# Substitutions in a minibinder against an actinomycete FMN-binding protein

The target was an FMN-binding domain-containing protein from Actinomycetes, possibly a single domain of it.

Target sequence: MTGTATGRVSSTPYGPVQVAVTMVKGRITGIRALRTPTDAARSRQIAAMAVPRLTREALDAQGAGIDAVSGASYTSQGYVQSLQSALDRAGARAH

Starting binder: MPDLSAEEAGDAAALALEAEVSRPRPSPEAARRALRSVIRRLSGDRFAFLTRLMRRIREFRRRFPGAEARRAEIFEAYDEVLGELFGY

Backbone model:
Amino acid sequence: MTGTATGRVSSTPYGPVQVAVTMVKGRITGIRALRTPTDAARSRQIAAMAVPRLTREALDAQGAGIDAVSGASYTSQGYVQSLQSALDRAGARAH
Amino acid sequence: MPDLSAEEAGDAAALALEAEVSRPRPSPEAARRALRSVIRRLSGDRFAFLTRLMRRIREFRRRFPGAEARRAEIFEAYDEVLGELFGY
């Protein structure tokens, strides 16, 4: 499993979250946030704090089974949902 | 005090924001109090309330471009309360 898979867009009250995952030989090597919430004035600041932590957690866990970031519940949930979708798509292509 | 559905609360919170932004001397404290008062009456789903409120704010921004820049302190006051009570 080597390549990039784009997750489904996950809706939050403050806007969409979407990620793409890059895999090399079945390992997650990178995760890129394609969309993050912007509807509330602070959403960009919250995403800027939360997304790097979620990405590190996901790389360490090699999956979407990660903890939410405090103060960023909706952003964390959206990130996890889109990441799981990306991983499911990457797995389906391997079969 | 009658309870509000998610849609009623979202509309009430949006109208309170619009009214405060339009005042000659808007008050961030008044905006916070108005939003907290609406949320105290909310009996419906939090997700639905926030979704409705954010949609109304987007519509307000489109109708009155530049309003957020002129009255940034009022929008920031709303964001503080929303973040405190619901997170992001």

Nothing was measured in a laboratory: the structures were computed, and every effect was judged by how a structure prediction model scored the interface.

(1) The first variant changed the binder from L to I at position 50, R to Q at position 58 and F to H at position 86. In helix 3, L50 had rested against the target's P13, Y14 and Y74, and R58 had formed a salt bridge with its D39; F86, in helix 4, had only grazed Y14 and Y74. Predicted affinity fell sharply, and the starting design remained the parent. No reliable binding mode emerged, and no single substitution could be blamed.

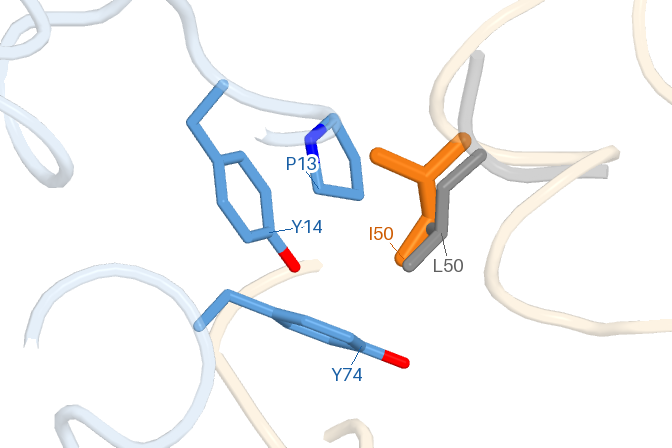
L to I at position 50 beside target P13, Y14 and Y74, with the old side chain gray, the new one orange and target residues blue. Here and below, any dashes link polar atoms that lie close in one sampled model; the text counts only contacts that most of the models share.

(2) M to I at position 54 replaced a helix 3 residue lying against target Y14, D39 and A40. This variant was predicted to bind much worse and was dropped. Its placement was uncertain; isoleucine, shorter and branched near the backbone, probably could not reach across these residues as flexible methionine had.

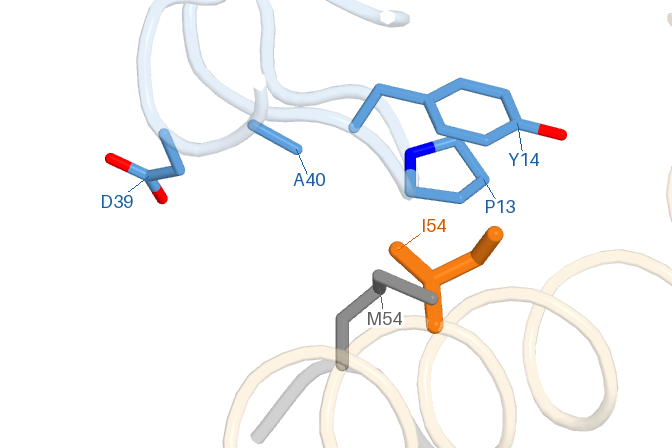
M to I at position 54, with target P13, Y14, D39 and A40.

(3) L to V at position 50 altered the contact with target P13, Y14 and Y74. The result was inferior by the score, so leucine stayed. The model could not settle on a complex, perhaps because valine was too short to fill this hydrophobic patch.

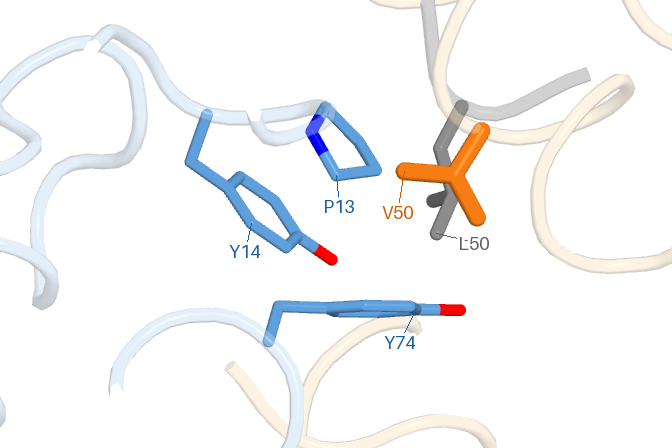
L to V at position 50, with target P13, Y14 and Y74.

(4) R to Y at position 46 changed a helix 3 residue that had no stable contact with the target. The substitution was predicted to impair binding severely and was rejected. No dependable pose was found, and the parent's contacts did not explain the loss.

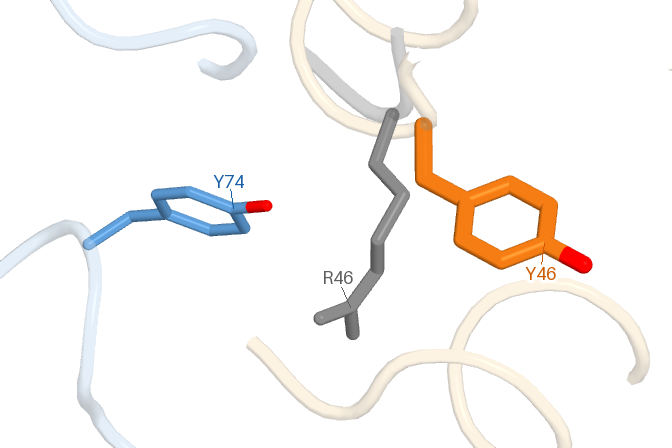
R to Y at position 46, with target Y74.

(5) Three substitutions came together: R to K at position 46, F to R at position 47 and Y to Q at position 88. R46 had made no lasting contact, whereas F47 had leaned on target T12, P13 and Y74. The C-terminal Y88 had nestled among target Y14, A40, R42 and I46, its backbone hydrogen-bonded to G71 and T75. The modelled interface deteriorated greatly, and the parent was retained. The binder could not be placed reliably. Exchanging two aromatic rings for polar groups was a plausible cause, though their effects were not separable.

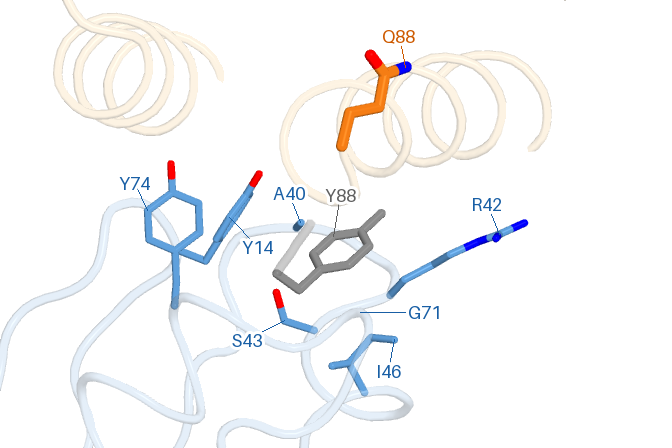
Y to Q at position 88, overlaid on the parent's pose, with target Y14, A40, R42, S43, I46, G71 and Y74.

(6) G to S at position 87 affected the binder's terminal loop, where glycine had made a backbone hydrogen bond to target Y14. Predicted affinity rose, and this variant became the parent. S87 preserved that bond and added others to the backbone of target G71, A72 and S73 and to the S73 side chain. Its small hydroxyl apparently suited the polar groups lining this stretch.

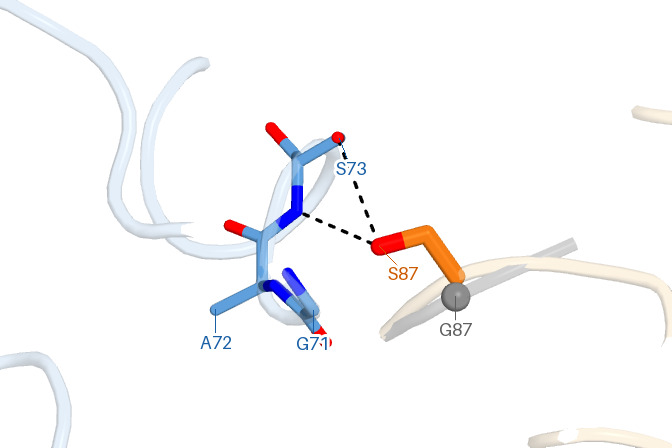
G to S at position 87, with target G71, A72 and S73.

(7) The next variant combined A to G at position 16, S to G at position 87 and Y to F at position 88. A16, in helix 1, had no steady target contact; S87 had bonded to target Y14 and G71 through S73, and Y88 had sat among Y14, A40, R42 and I46. The combination was far inferior by the score and was discarded. It yielded no trustworthy complex. Removing the serine hydroxyl probably contributed, and glycine can loosen a helix, but the effects were confounded.

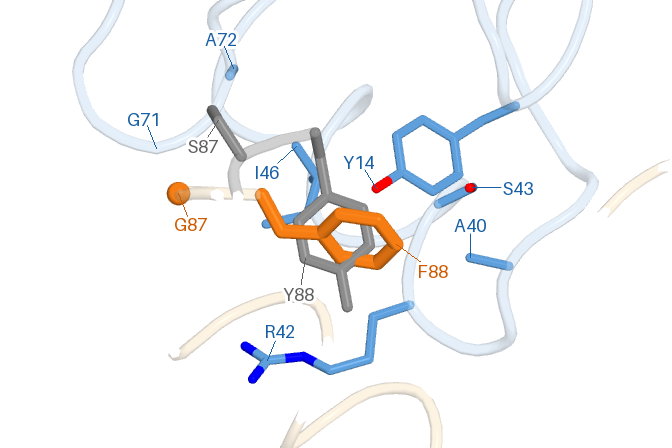
Y to F at position 88 and S to G at position 87, overlaid on the parent's pose, with target Y14, A40, R42, S43, I46, G71 and A72.

(8) Y to K at position 88 replaced the ring held by target Y14, A40, R42 and I46. Binding was predicted to be much weaker, leaving the parent unchanged. No clear pose resulted. Lysine offered no flat surface and would have brought positive charge near target R42.

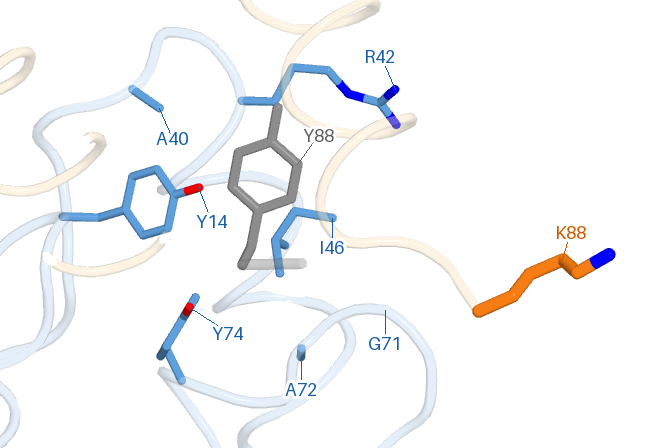
Y to K at position 88, overlaid on the parent's pose, with target Y14, A40, R42, I46, G71, A72 and Y74.

(9) Y to R at position 88 exchanged the same ring, with the same target neighbours. Predicted affinity dropped steeply, and tyrosine was kept. The binder's position was again unresolved, suggesting that a planar but charged group could not stand in for an aromatic ring.

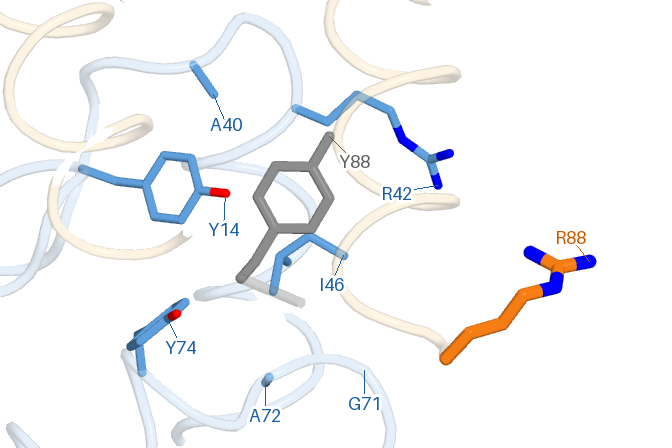
Y to R at position 88, overlaid on the parent's pose, with target Y14, A40, R42, I46, G71, A72 and Y74.

(10) S to N at position 87 changed the residue hydrogen-bonded to target Y14, G71, A72 and S73. The variant was predicted to bind worse and was not adopted. N87 still bonded to Y14 and the A72 backbone, but merely pressed against G71 and S73. The larger amide seemed unable to reproduce serine's bonding geometry.

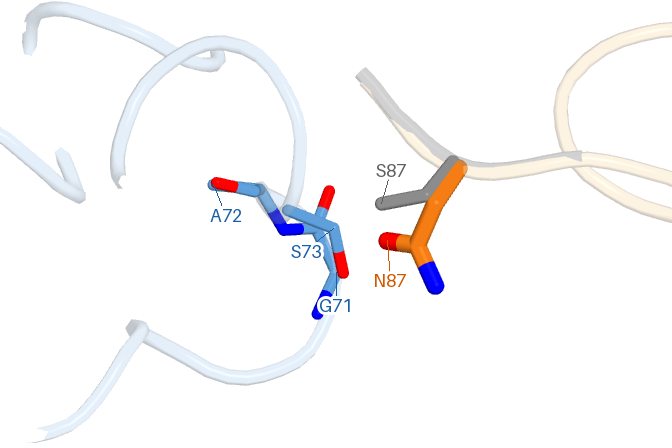
S to N at position 87, with target G71, A72 and S73.

(11) T to M at position 51 altered a helix 3 residue that had scarcely reached target P13. The modelled interface deteriorated markedly, so the parent stood. M51 packed against P13, but the binder's Y88 lost contact with target A40. The longer side chain may have shifted the binder at the expense of its terminal anchor.

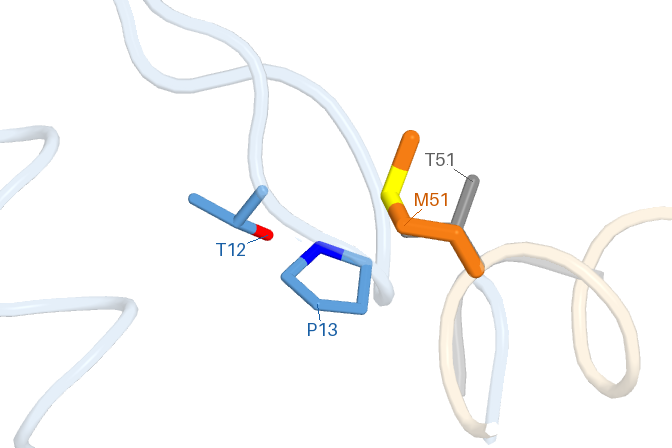
T to M at position 51, with target T12 and P13.

(12) D to F at position 79 replaced a helix 4 residue that had touched target A40, A41 and R42 and hydrogen-bonded to the backbone of the latter two. This was predicted to impair binding strongly and was set aside. No credible arrangement was obtained. A carboxylate can accept bonds from backbone amides at the start of a helix, which a phenyl ring cannot.

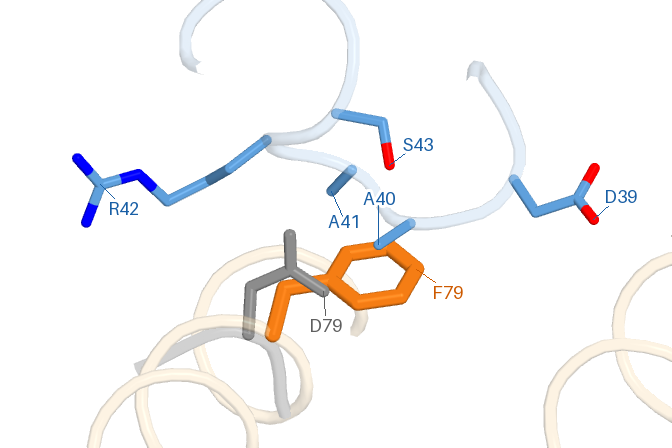
D to F at position 79, overlaid on the parent's pose, with target D39, A40, A41, R42 and S43.

(13) Y to F at position 88 removed the hydroxyl from the ring lying among target Y14, A40, R42 and I46. The variant was predicted to bind better and became the parent. F88 retained all that packing and the backbone bonds to target G71 and T75, so the contacts did not explain the gain; possibly the hydroxyl had been costly to bury. The loss in variant 7 thus probably stemmed from its glycines.

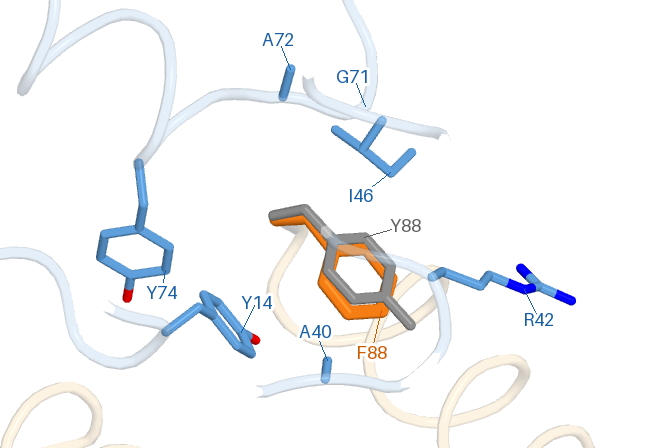
Y to F at position 88, with target Y14, A40, R42, I46, G71, A72 and Y74.

(14) T to Y at position 51 enlarged the residue that had just brushed target P13. Predicted affinity fell heavily, and threonine stayed. Y51 hydrogen-bonded to target S11 and lay against T12 and P13, but the binder's F47 lost contact with T12. The two rings, a helical turn apart, may have competed for space.

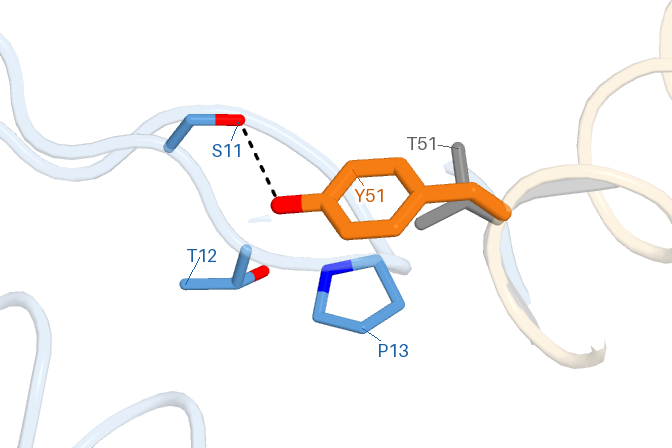
T to Y at position 51, with target S11, T12 and P13.

(15) R to K at position 46 accompanied T to Y at position 51 and E to D at position 80. R46 had lacked a stable contact, and T51 had skimmed target P13. E80, in helix 4, had initially formed a salt bridge with target R42 but hardly reached it in this parent. By the score the variant was greatly inferior, and it was abandoned. Its pose was indeterminate; crowding between the binder's F47 and Y51 may have recurred.

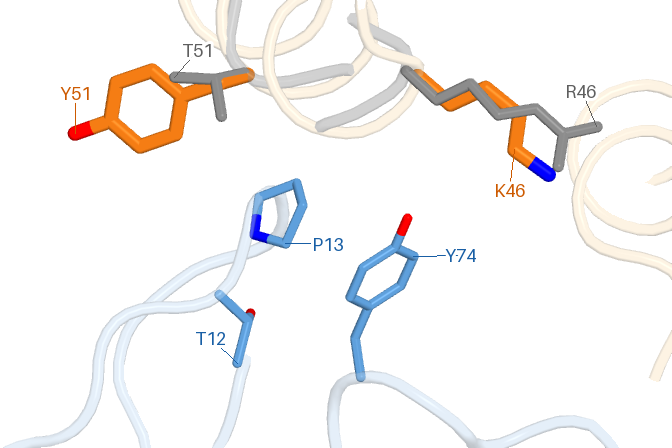
T to Y at position 51 and R to K at position 46, overlaid on the parent's pose, with target T12, P13 and Y74.

(16) F to T at position 47 accompanied T to Y at position 51 and E to D at position 80. F47 had lain against target P13 and Y74, while T51 and E80 had only glancing contacts with target P13 and R42, respectively. The modelled interface improved, and all three substitutions passed into the new parent. T47 touched and hydrogen-bonded to Y74, Y51 bonded to target S11 and covered T12 and P13, and D80 formed a salt bridge with R42, although the binder's D79 no longer packed against target A41. Shrinking residue 47 plausibly made room for Y51, but no variant isolated that change.

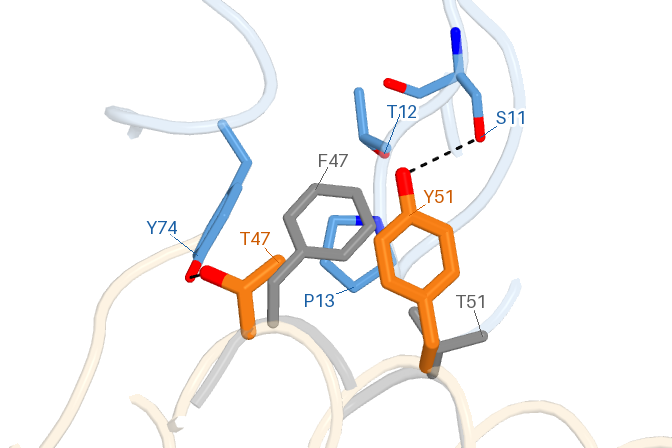
F to T at position 47 and T to Y at position 51, with target S11, T12, P13 and Y74.

(17) Y to N at position 51 replaced the ring spanning target S11, T12 and P13. Much weaker binding was predicted, and tyrosine was retained. N51 reached only P13, and a new backbone hydrogen bond from the binder's D79 to target R42 did not compensate. With T47 alongside, this loop of the target apparently needed a large side chain at position 51.

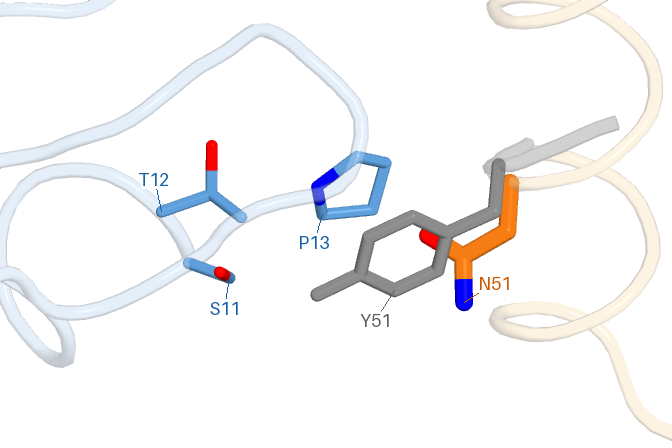
Y to N at position 51, with target S11, T12 and P13.

(18) L to W at position 50 changed the residue seated against target P13, Y14 and Y74. The modelled interface deteriorated badly, and the parent was kept. No convincing complex formed. Tryptophan was probably too bulky where valine had been too small, implying a close fit for leucine.

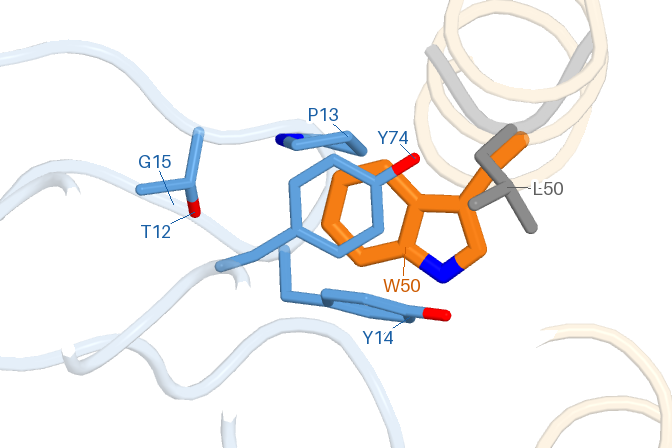
L to W at position 50, overlaid on the parent's pose, with target T12, P13, Y14, G15 and Y74.

The best design was variant 16, which carried T47, Y51, D80, S87 and F88. It was predicted to bind far better than the starting design, and its interface was modelled with confidence.

Final binder: MPDLSAEEAGDAAALALEAEVSRPRPSPEAARRALRSVIRRLSGDRTAFLYRLMRRIREFRRRFPGAEARRAEIFEAYDDVLGELFSF

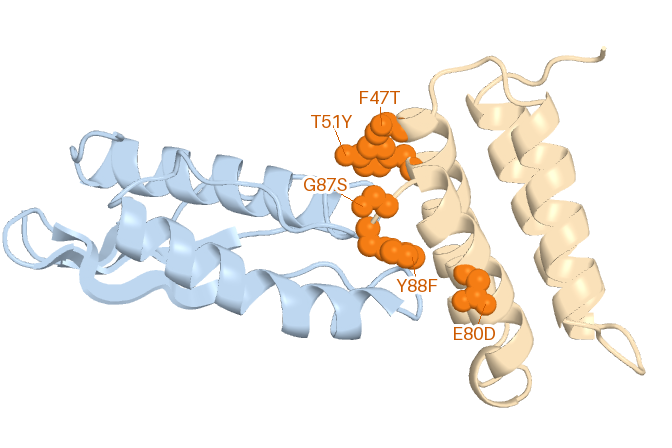
The final complex, with the target pale blue, the binder pale orange and side chains differing from the start as orange spheres.

The predictions favored an interface carried by the binder's helix 3, helix 4 and C-terminus. Phenylalanine was preferred at position 88, among target Y14, A40, R42 and I46, and serine at position 87, bonded to target G71 through S73. In helix 3, the hydrophobic L50 and M54 covered target P13 and Y14, while R58 and R61 engaged D39. A small polar T47 beside target Y74 and an aromatic Y51 over S11 through P13 were favored together, in a design that also carried D80. Helix 4 offered acidic side chains: D79 for the backbone of target A41 and R42, and E76 and D80 for salt bridges with R42.

The predictions disfavored positive charge at position 88, glycine or asparagine at 87, a smaller or bulkier residue at 50, isoleucine at 54, and the aromatic rings tried at 46 and 79. They also argued against enlarging residue 51 while F47 remained, or shrinking it once T47 was in place.